# Fitting a minibinder to the helices of a GNAT acetyltransferase

A tryptophan on a helix near the N-terminus is the landmark of this binding site, with a second tryptophan one turn away. The target is an acetyltransferase (GNAT) domain-containing protein from Actinomycetes, and the design is a three-helix minibinder of 70 residues.

Target sequence: MLTNWRYAWNNSADPRIVRAHSLVDAAVELRPAVVRSAGSPDAPVFAYGGLSRGVVHVLDFLEQRRGGVSARTERRSTWPELVHAEAVPDTDILAVGLPVRRIPARLPARSVLAPLRITLSVPVGRDFETVLGRISRKARQQYARELVARERTLEVASSAVDFDHFYDGMHRPTMAVRHGAAARSESRRTAWACLFRRGVLFFLCESGRRTAGMLCRLDGRTLVIRLAGVEGGGSKAYESATYLALYIMIFRWAAGHGVTRVDLSGCEPFLSKGLFQFKRKMHPEVTLPANHFGEQRLLLRVVRDRPAVRDFLVANPMLTMSSEDGFEAVYFHDEQRPARSDLRWECPGVTGKRLVHLDEFLAGRSAVGRQPRVSLR

Starting binder: SLERYFPSPEEALQFALKGLQAFVSGEDDDDFRRRFREVMREFGLPPGPFPEVFRDHRRLLERFMRAVFG

Modelled complex:
């Protein structure tokens, strides 16, 4: 009972739960903390403030992109400081995670308004060939070759022993290899009660041997892929190639079982995120999450103009809120730093790209992104 | 009642909501207890009344979750 309530509170798209969660978030974060993250002297100094979940969903990503060792300190702040103050002590870039209702009528200069997280999902009709046709030709051709060459089949798990094989033999080893001892994942109890008992466990088999798996939850006609792993853990390259095949096989299964959408889960709103570039290959729709994250935004504020800050912005193009229900891909550049045109933006839900010159942006004449109209979702 | 531990209704509400956040973030009761001790420390509560404060707050949280989920 309590495990199911905790899961629903954190993951449900039910409008009543989303509204309740949003009200609690607004009330809890009346006195937000700021976490300052310093790296090497010639790297950007980050700070994150606002909604506490943004430490994991935003600051961890910024630190990963910076690289090196990070040193964190924490202090209390206020919403006026986070959103409006021009001076932020010893900070180059301030990232603010905030609910929609705290977005100012005029965005601060030198800022970017983005979703806090995005969701990537593949609509699945009754015709798998239509779904396959939307996937990139290179990925389709690789899938077809490997299907025959590796004798790949899809197995639907049915027993507690199958769950144990996946959780202990694939998922946990994979998380340990990718993220180390600090890896965050669903507990065994939650994975059993809220995923396996409420969904489907798939195995990719090669010549009759299980090589990878995905544990999914079935929410109405949406199949939500929640946990994944490869046998014994593996390299990131092996994991990515194996998961692509497993995703496509799951789309086929879904088309034959009354599923209308496969949710590939979400990521940070940055085009430099490898997970975004990987999932984009499957031609997913990019949307705001249907759960409480959909009521949350990232306001990225540049406090100091430094060469390292310019390098960071150019290296990490972002999805930003547009004037419609879609997103715009924003690429920064200047005379010394060409835009990262190699990072692809094209998929459903992203309406176009915009080049932003850093001299103009950092002169304090503009903000990027659009404040949502006053509406309650 | 949590109100007896705080000088104002606003502070009691903040504590109650931080406790809810600790509850929904916890994997199990032991994890929740650990997170709840951190919330008590944040609000300056001594460790002495922990069993009573925890019990009262747990009852409140279970009633809240039942109201939300039916």
């Amino acid at each position: 009972m309590l495990t199911n309530w905790r899961y629903a509170w954190n993951n449900s798209a039910d409008p009543r739960i989303v509204r309740a969660h949003s009200l609690v978030d607004a009330a809890v974060e009346l006195r937000p903390a700021v976490v300052r993250s310093a790296g090497s002297p010639d790297a950007p100094v980050f700070a994150y403030g606002g909604l506490s979940r943004g430490v994991v969903h935003v600051l961890d990503f910024l630190e990963q992109r910076r690289g090196g060792v990070s040193a964190r300190t924490e202090r209390r702040s206020t919403w006026p400081e986070l959103v409006h103050a021009e001076a932020v002590p010893d900070t180059d870039i301030l990232a603010v995670g905030l609910p929609v209702r705290r977005i100012p009528a005029r965005l601060p200069a030198r800022s970017v308004l983005a979703p806090l997280r995005i969701t990537l999902s593949v609509p699945v009709g009754r015709d798998f060939e239509t779904v396959l046709g939307r996937i990139s030709r290179k990925a389709r051709q690789q899938y077809a070759r490997e299907l025959v060459a590796r004798e790949r089949t899809l197995e639907v798990a049915s027993s507690a022993v199958d769950f144990d094989h996946f959780y202990d033999g694939m998922h946990r080893p994979t998380m340990a290899v990718r993220h180390g001892a600090a890896a965050r994942s669903e507990s065994r109890r939650t994975a059993w009660a809220c995923l396996f008992r409420r969904g489907v466990l798939f195995f990719l088999c090669e010549s009759g041997r299980r090589t990878a798996g995905m544990l999914c939850r079935l929410d109405g006609r949406t199949l939500v892929i929640r946990l994944a792993g490869v046998e014994g853990g593996g390299s990131k390259a092996y994991e990515s190639a194996t998961y692509l095949a497993l995703y496509i096989m799951i789309f086929r299964w879904a088309a034959g079982h009354g599923v209308t959408r496969v949710d590939l889960s979400g990521c940070e709103p940055f085009l430099s995120k490898g997970l975004f570039q990987f999932k984009r290959k499957m031609h997913p729709e990019v949307t705001l999450p249907a759960n409480h994250f959909g009521e949350q935004r990232l306001l990225l504020r540049v406090v100091r103009d430094r060469p390292a800050v310019r390098d960071f912005l150019v290296a990490n193009p972002m999805l930003t809120m547009s004037s419609e229900d879609g997103f715009e891909a924003v690429y920064f550049h200047d005379e010394q730093r060409p835009a990262r045109s190699d990072l692809r933006w094209e998929c459903p839900g992203v309406t176009g790209k915009r080049l932003v010159h850093l001299d103009e942006f950092l002169a304090g004449r503009s903000a990027v992104g659009r404040q949502p109209r006053v509406s309650l979702r | 009642s949590l109100e007896r531990y705080f000088p104002s209704p606003e502070e009691a509400l903040q504590f109650a909501l931080k406790g809810l956040q600790a509850f929904v973030s916890g994997e199990d009761d032991d994890d929740f207890r650990r997170r709840f001790r951190e919330v008590m420390r944040e609000f300056g509560l001594p460790p002495g009344p922990f069993p009573e404060v925890f019990r009262d707050h747990r009852r409140l949280l279970e009633r809240f979750m039942r109201a939300v989920f039916g």

At the start, the binder's third helix lies against those tryptophans, target W9 and W5. Its first helix runs past target V24, A27 and V28 and reaches target L2 and R6. Each candidate is made from, and compared with, the best design so far, called the parent. All structures and outcomes here are computed predictions, and none has been measured.

## The hydrophobic face of helices 1 and 3

What happens when the binder takes L to I at position 17 together with F to Y at position 69? The candidate scores below the parent, and the prediction cannot place it reliably. In the parent, L17 rests on target V24, A27 and V28, while F69 sits among target W5, A8, W9 and I17. Isoleucine's branching near the backbone or tyrosine's polar hydroxyl could disturb these nonpolar patches, but the two effects cannot be separated.

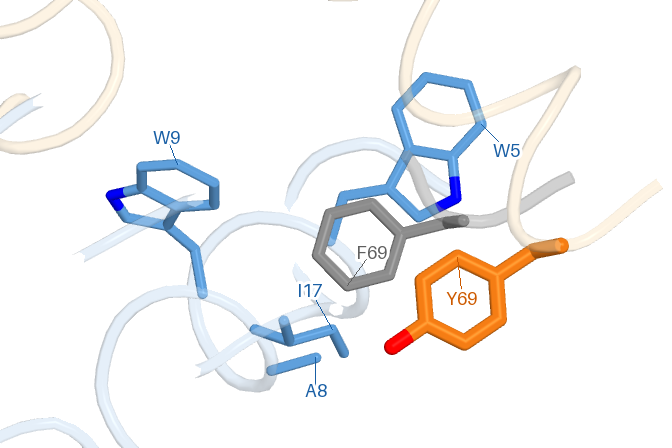
F to Y at position 69, laid onto the parent's pose, with the old side chain gray, the new one orange and target W5, A8, W9 and I17 blue. In every panel, a dashed line is a polar contact in that particular model; the text counts only contacts that most of the models share.

How does F to E at binder position 23 fare? It is predicted to be damaging. The parent's ring lies against target L2 and R6, and its backbone hydrogen-bonds to R6. Glutamate could in principle pair with that arginine, yet no dependable binding arrangement emerges, suggesting that nonpolar packing matters more here than complementary charge.

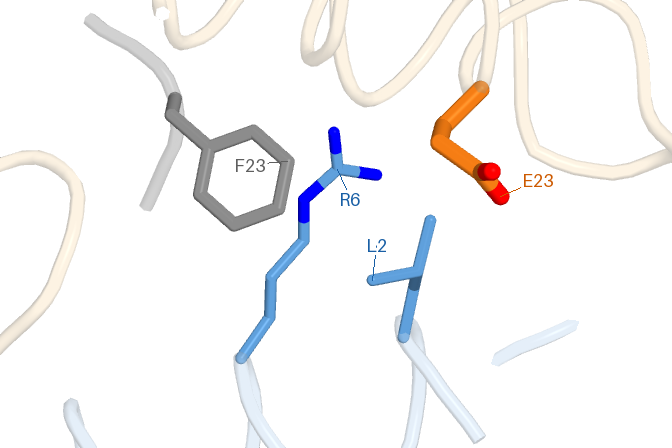
F to E at position 23, superimposed on the parent's pose beside target L2 and R6.

And F to L at binder position 64? This mutation scores below the parent and leaves the binder's placement uncertain. F64 touches target W9 in the parent. Leucine is also hydrophobic, but it is smaller and lacks a flat ring, so it probably fits the indole less well.

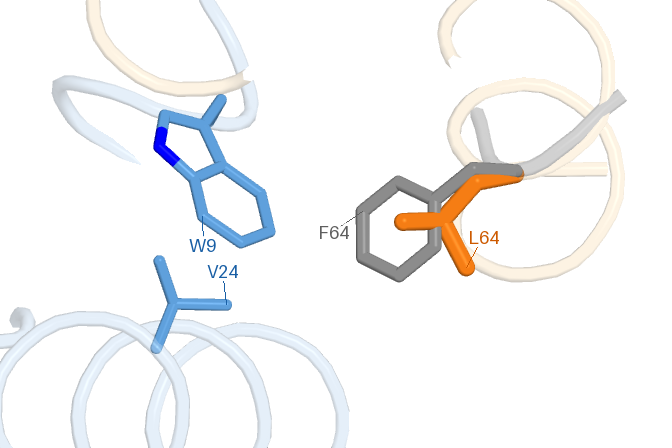
F to L at position 64, with target W9 and V24.

What about the neighboring mutation, M to F at position 65? The candidate scores far above the parent and replaces it. Both side chains contact target W5 and W9, so the likely difference is quality of fit, with a rigid aromatic ring suiting the tryptophans better than a flexible chain. The gain comes even though binder Q14 and K18 stop packing against target L30 and V28, and binder E42 loses its salt bridge to target R76.

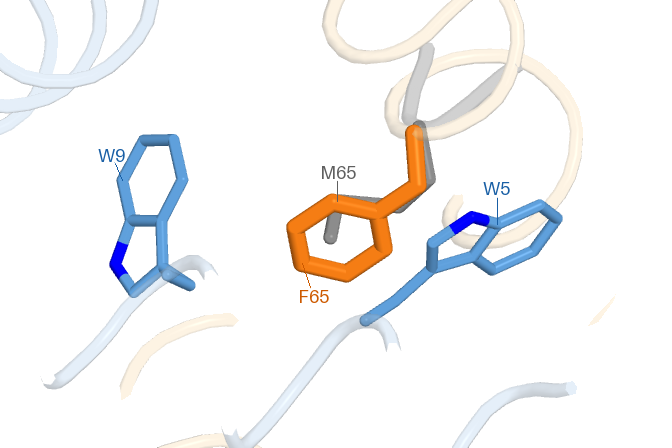
M to F at position 65, with target W5 and W9.

## Along the target's N-terminal helix

With F65 in place, what does F to W at binder position 23 do? The larger ring is predicted to be damaging, so F23 stays. Tryptophan keeps target L2 and R6 and adds W5, while binder E62 gains contact with target L2. However, the backbone hydrogen bond to target R6 disappears, perhaps because the extra bulk shifts how the helix sits.

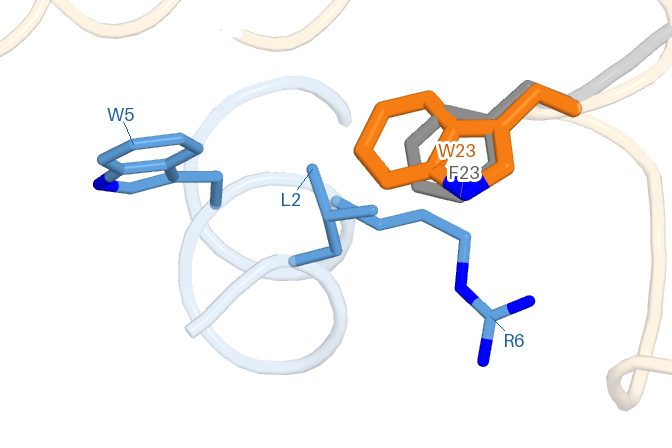
F to W at position 23, with target L2, W5 and R6.

Does R to M at binder position 58 make a difference? It is predicted to be tolerated, scoring about level with the parent, and is not carried forward. Either side chain leans on target L2, which suggests that this contact needs no charge. Elsewhere, binder Q14 loses its hydrogen bond to the backbone of target A27 without evident net cost.

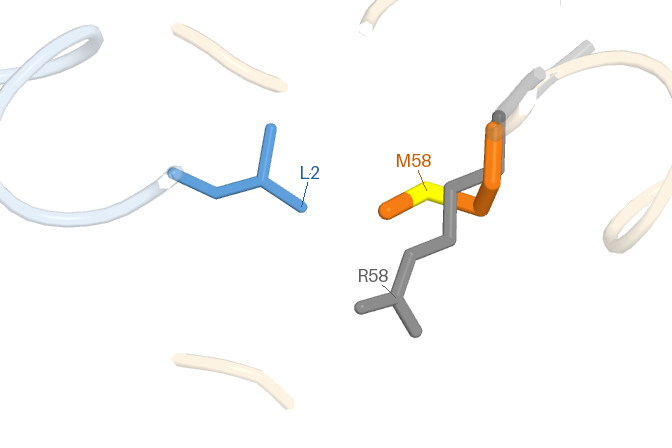
R to M at position 58, beside target L2.

What follows from F to L at binder position 69? The score is essentially unchanged, and the parent keeps F69. Leucine holds on to target W5 and I17 but gives up A8 and W9, while binder L20 picks up a contact with W9. A smaller nonpolar side chain apparently suffices here, at least with F65 nearby.

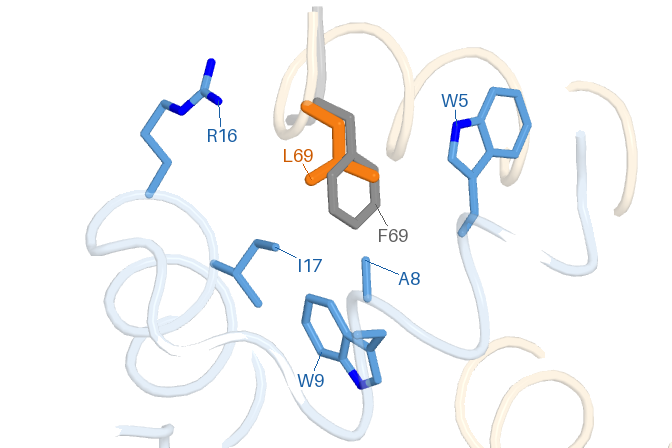
F to L at position 69, among target W5, A8, W9, R16 and I17.

How does the binder respond to V to A at its own position 24? This mutation is predicted to be advantageous, and A24 joins F65 in the parent. Valine's contact with target W9 goes, but the backbone hydrogen bond to target N10 remains, and binder L20 now meets W9. The smaller side chain may let the first helix settle more comfortably around the tryptophan.

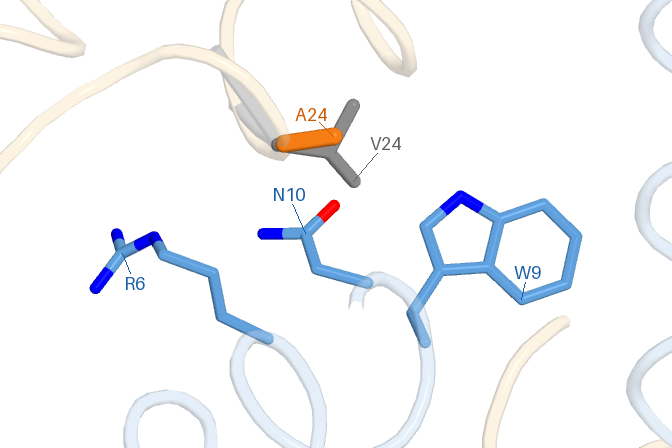
V to A at binder position 24, with target R6, W9 and N10.

## Helix 1 and the tryptophan pair

Suppose the binder takes L to H at position 20 along with F to M at position 65: what then? The candidate scores far below the parent, with no trustworthy model of the complex. In the parent, L20 spans target W9 and V24, and F65 lies against target W5 and W9. Histidine brings polarity to a nonpolar patch and methionine removes a ring, so either could contribute.

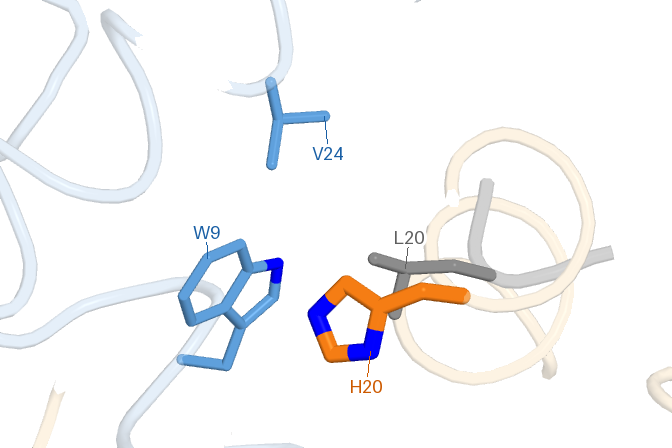
L to H at position 20, with target W9 and V24.

What does F to M at position 65 do alone? It scores below the parent, so F65 is retained. Methionine still reaches target W5 and W9, and binder Q21 gains a hydrogen bond to target E29, yet the ring again appears to fit better. The drop is smaller than with both mutations, which implies that H20 carries a cost of its own.

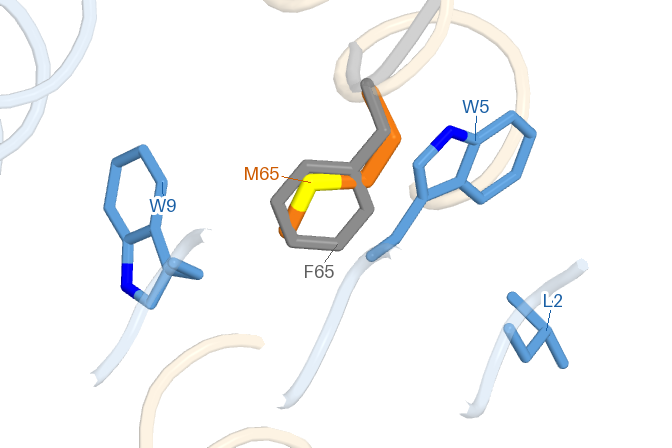
F to M at position 65, with target L2, W5 and W9.

Where does E to S at binder position 10 leave the design? It scores about the same, and the parent stands. Neither glutamate nor serine makes a lasting contact with the target, which probably explains why the mutation is tolerated.

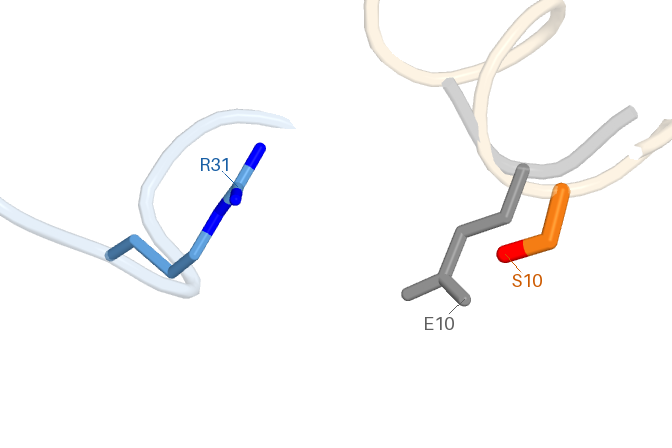
E to S at position 10, shown with target R31.

How about L to Y at binder position 20, paired with F to L at position 65? The pair is predicted to be severely damaging, and no convincing placement is found. Tyrosine may be too large or polar for L20's place against target W9 and V24, and leucine may cover target W5 and W9 less well than F65 does. Neither mutation is tried alone, so their shares are unknown.

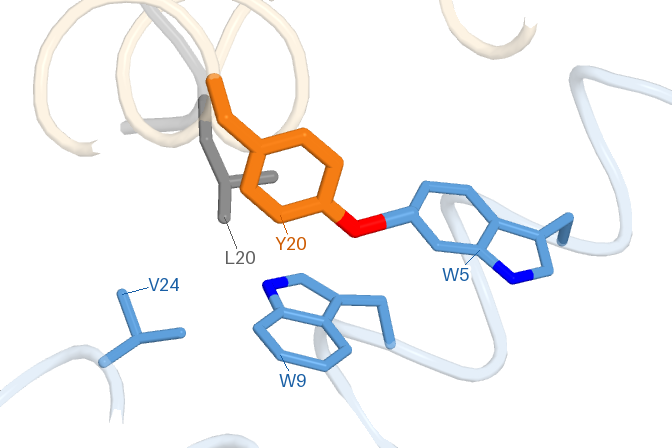
L to Y at position 20, with target W5, W9 and V24.

## Around the loop between helices 1 and 2

What comes of S to M at binder position 25 together with F to W at position 32? This candidate scores above the parent, and both mutations are carried forward. Position 25 trades a backbone hydrogen bond to target R184 for packing against target R53. At position 32, phenylalanine only grazes target R6, whereas tryptophan rests on target L2.

Binder Q21 also gains a hydrogen bond to target E29, and binder D29 a salt bridge to target R189. A broader interface plausibly explains the gain, though neither mutation can be credited individually.

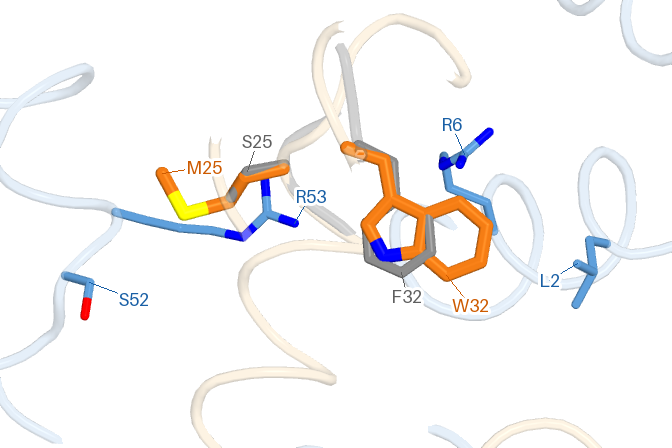
S to M at position 25 and F to W at position 32, with target L2, R6, S52 and R53.

In these new surroundings, how does F to W at binder position 23 fare? It scores below the parent and is dropped. Tryptophan adds target W5 and W9 to phenylalanine's contacts with L2 and R6, and binder E62 reaches L2. Meanwhile, binder L20 leaves target V24, and the hydrogen bonds from binder Q21 to target E29 and from the backbone of binder G26 to target R6 are lost.

This time position 23 keeps its own backbone hydrogen bond to target R6, so losing that bond cannot explain both tryptophan results. Excess bulk that unsettles the interface is an inference consistent with both.

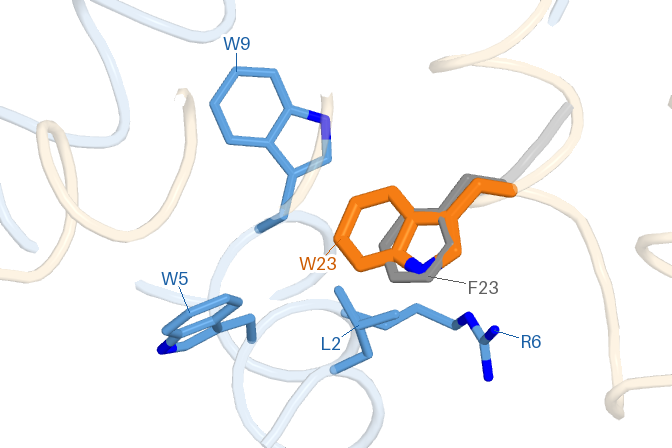
F to W at position 23, with target L2, W5, R6 and W9.

## The whole interface

The best design carries V to A at position 24, S to M at position 25, F to W at position 32 and M to F at position 65. It scores far above the start, and its interface is predicted with confidence.

Final binder: SLERYFPSPEEALQFALKGLQAFAMGEDDDDWRRRFREVMREFGLPPGPFPEVFRDHRRLLERFFRAVFG

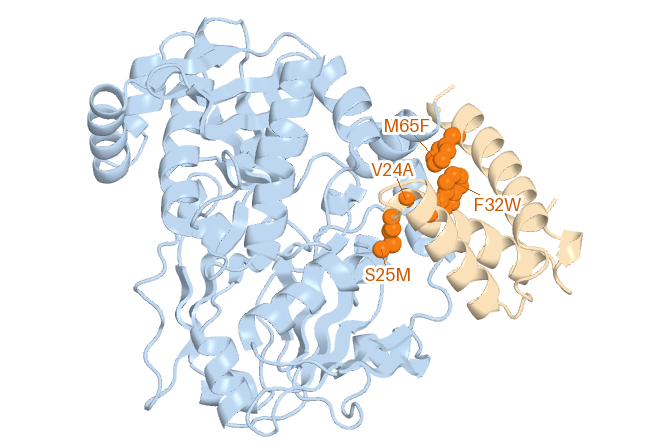
The final complex, with the target pale blue, the binder pale orange and the side chains that differ from the start as orange spheres.

So what does this target want from a binder? The predictions favor a nonpolar surface around target W5 and W9, with phenylalanine at binder positions 64 and 65 and either phenylalanine or leucine at 69. On the binder's first helix, they favor phenylalanine at 23 against target L2 and R6, a small alanine at 24, and probably leucine at 17 and 20. At the rim, binder M25 and W32 are favored as a pair, while positions 10 and 58 allow some freedom.

The predictions argue against glutamate or tryptophan at 23 and against removing the rings at 64 or 65. They also disfavor polar rings at 20 and 69, although that evidence comes only from paired mutations.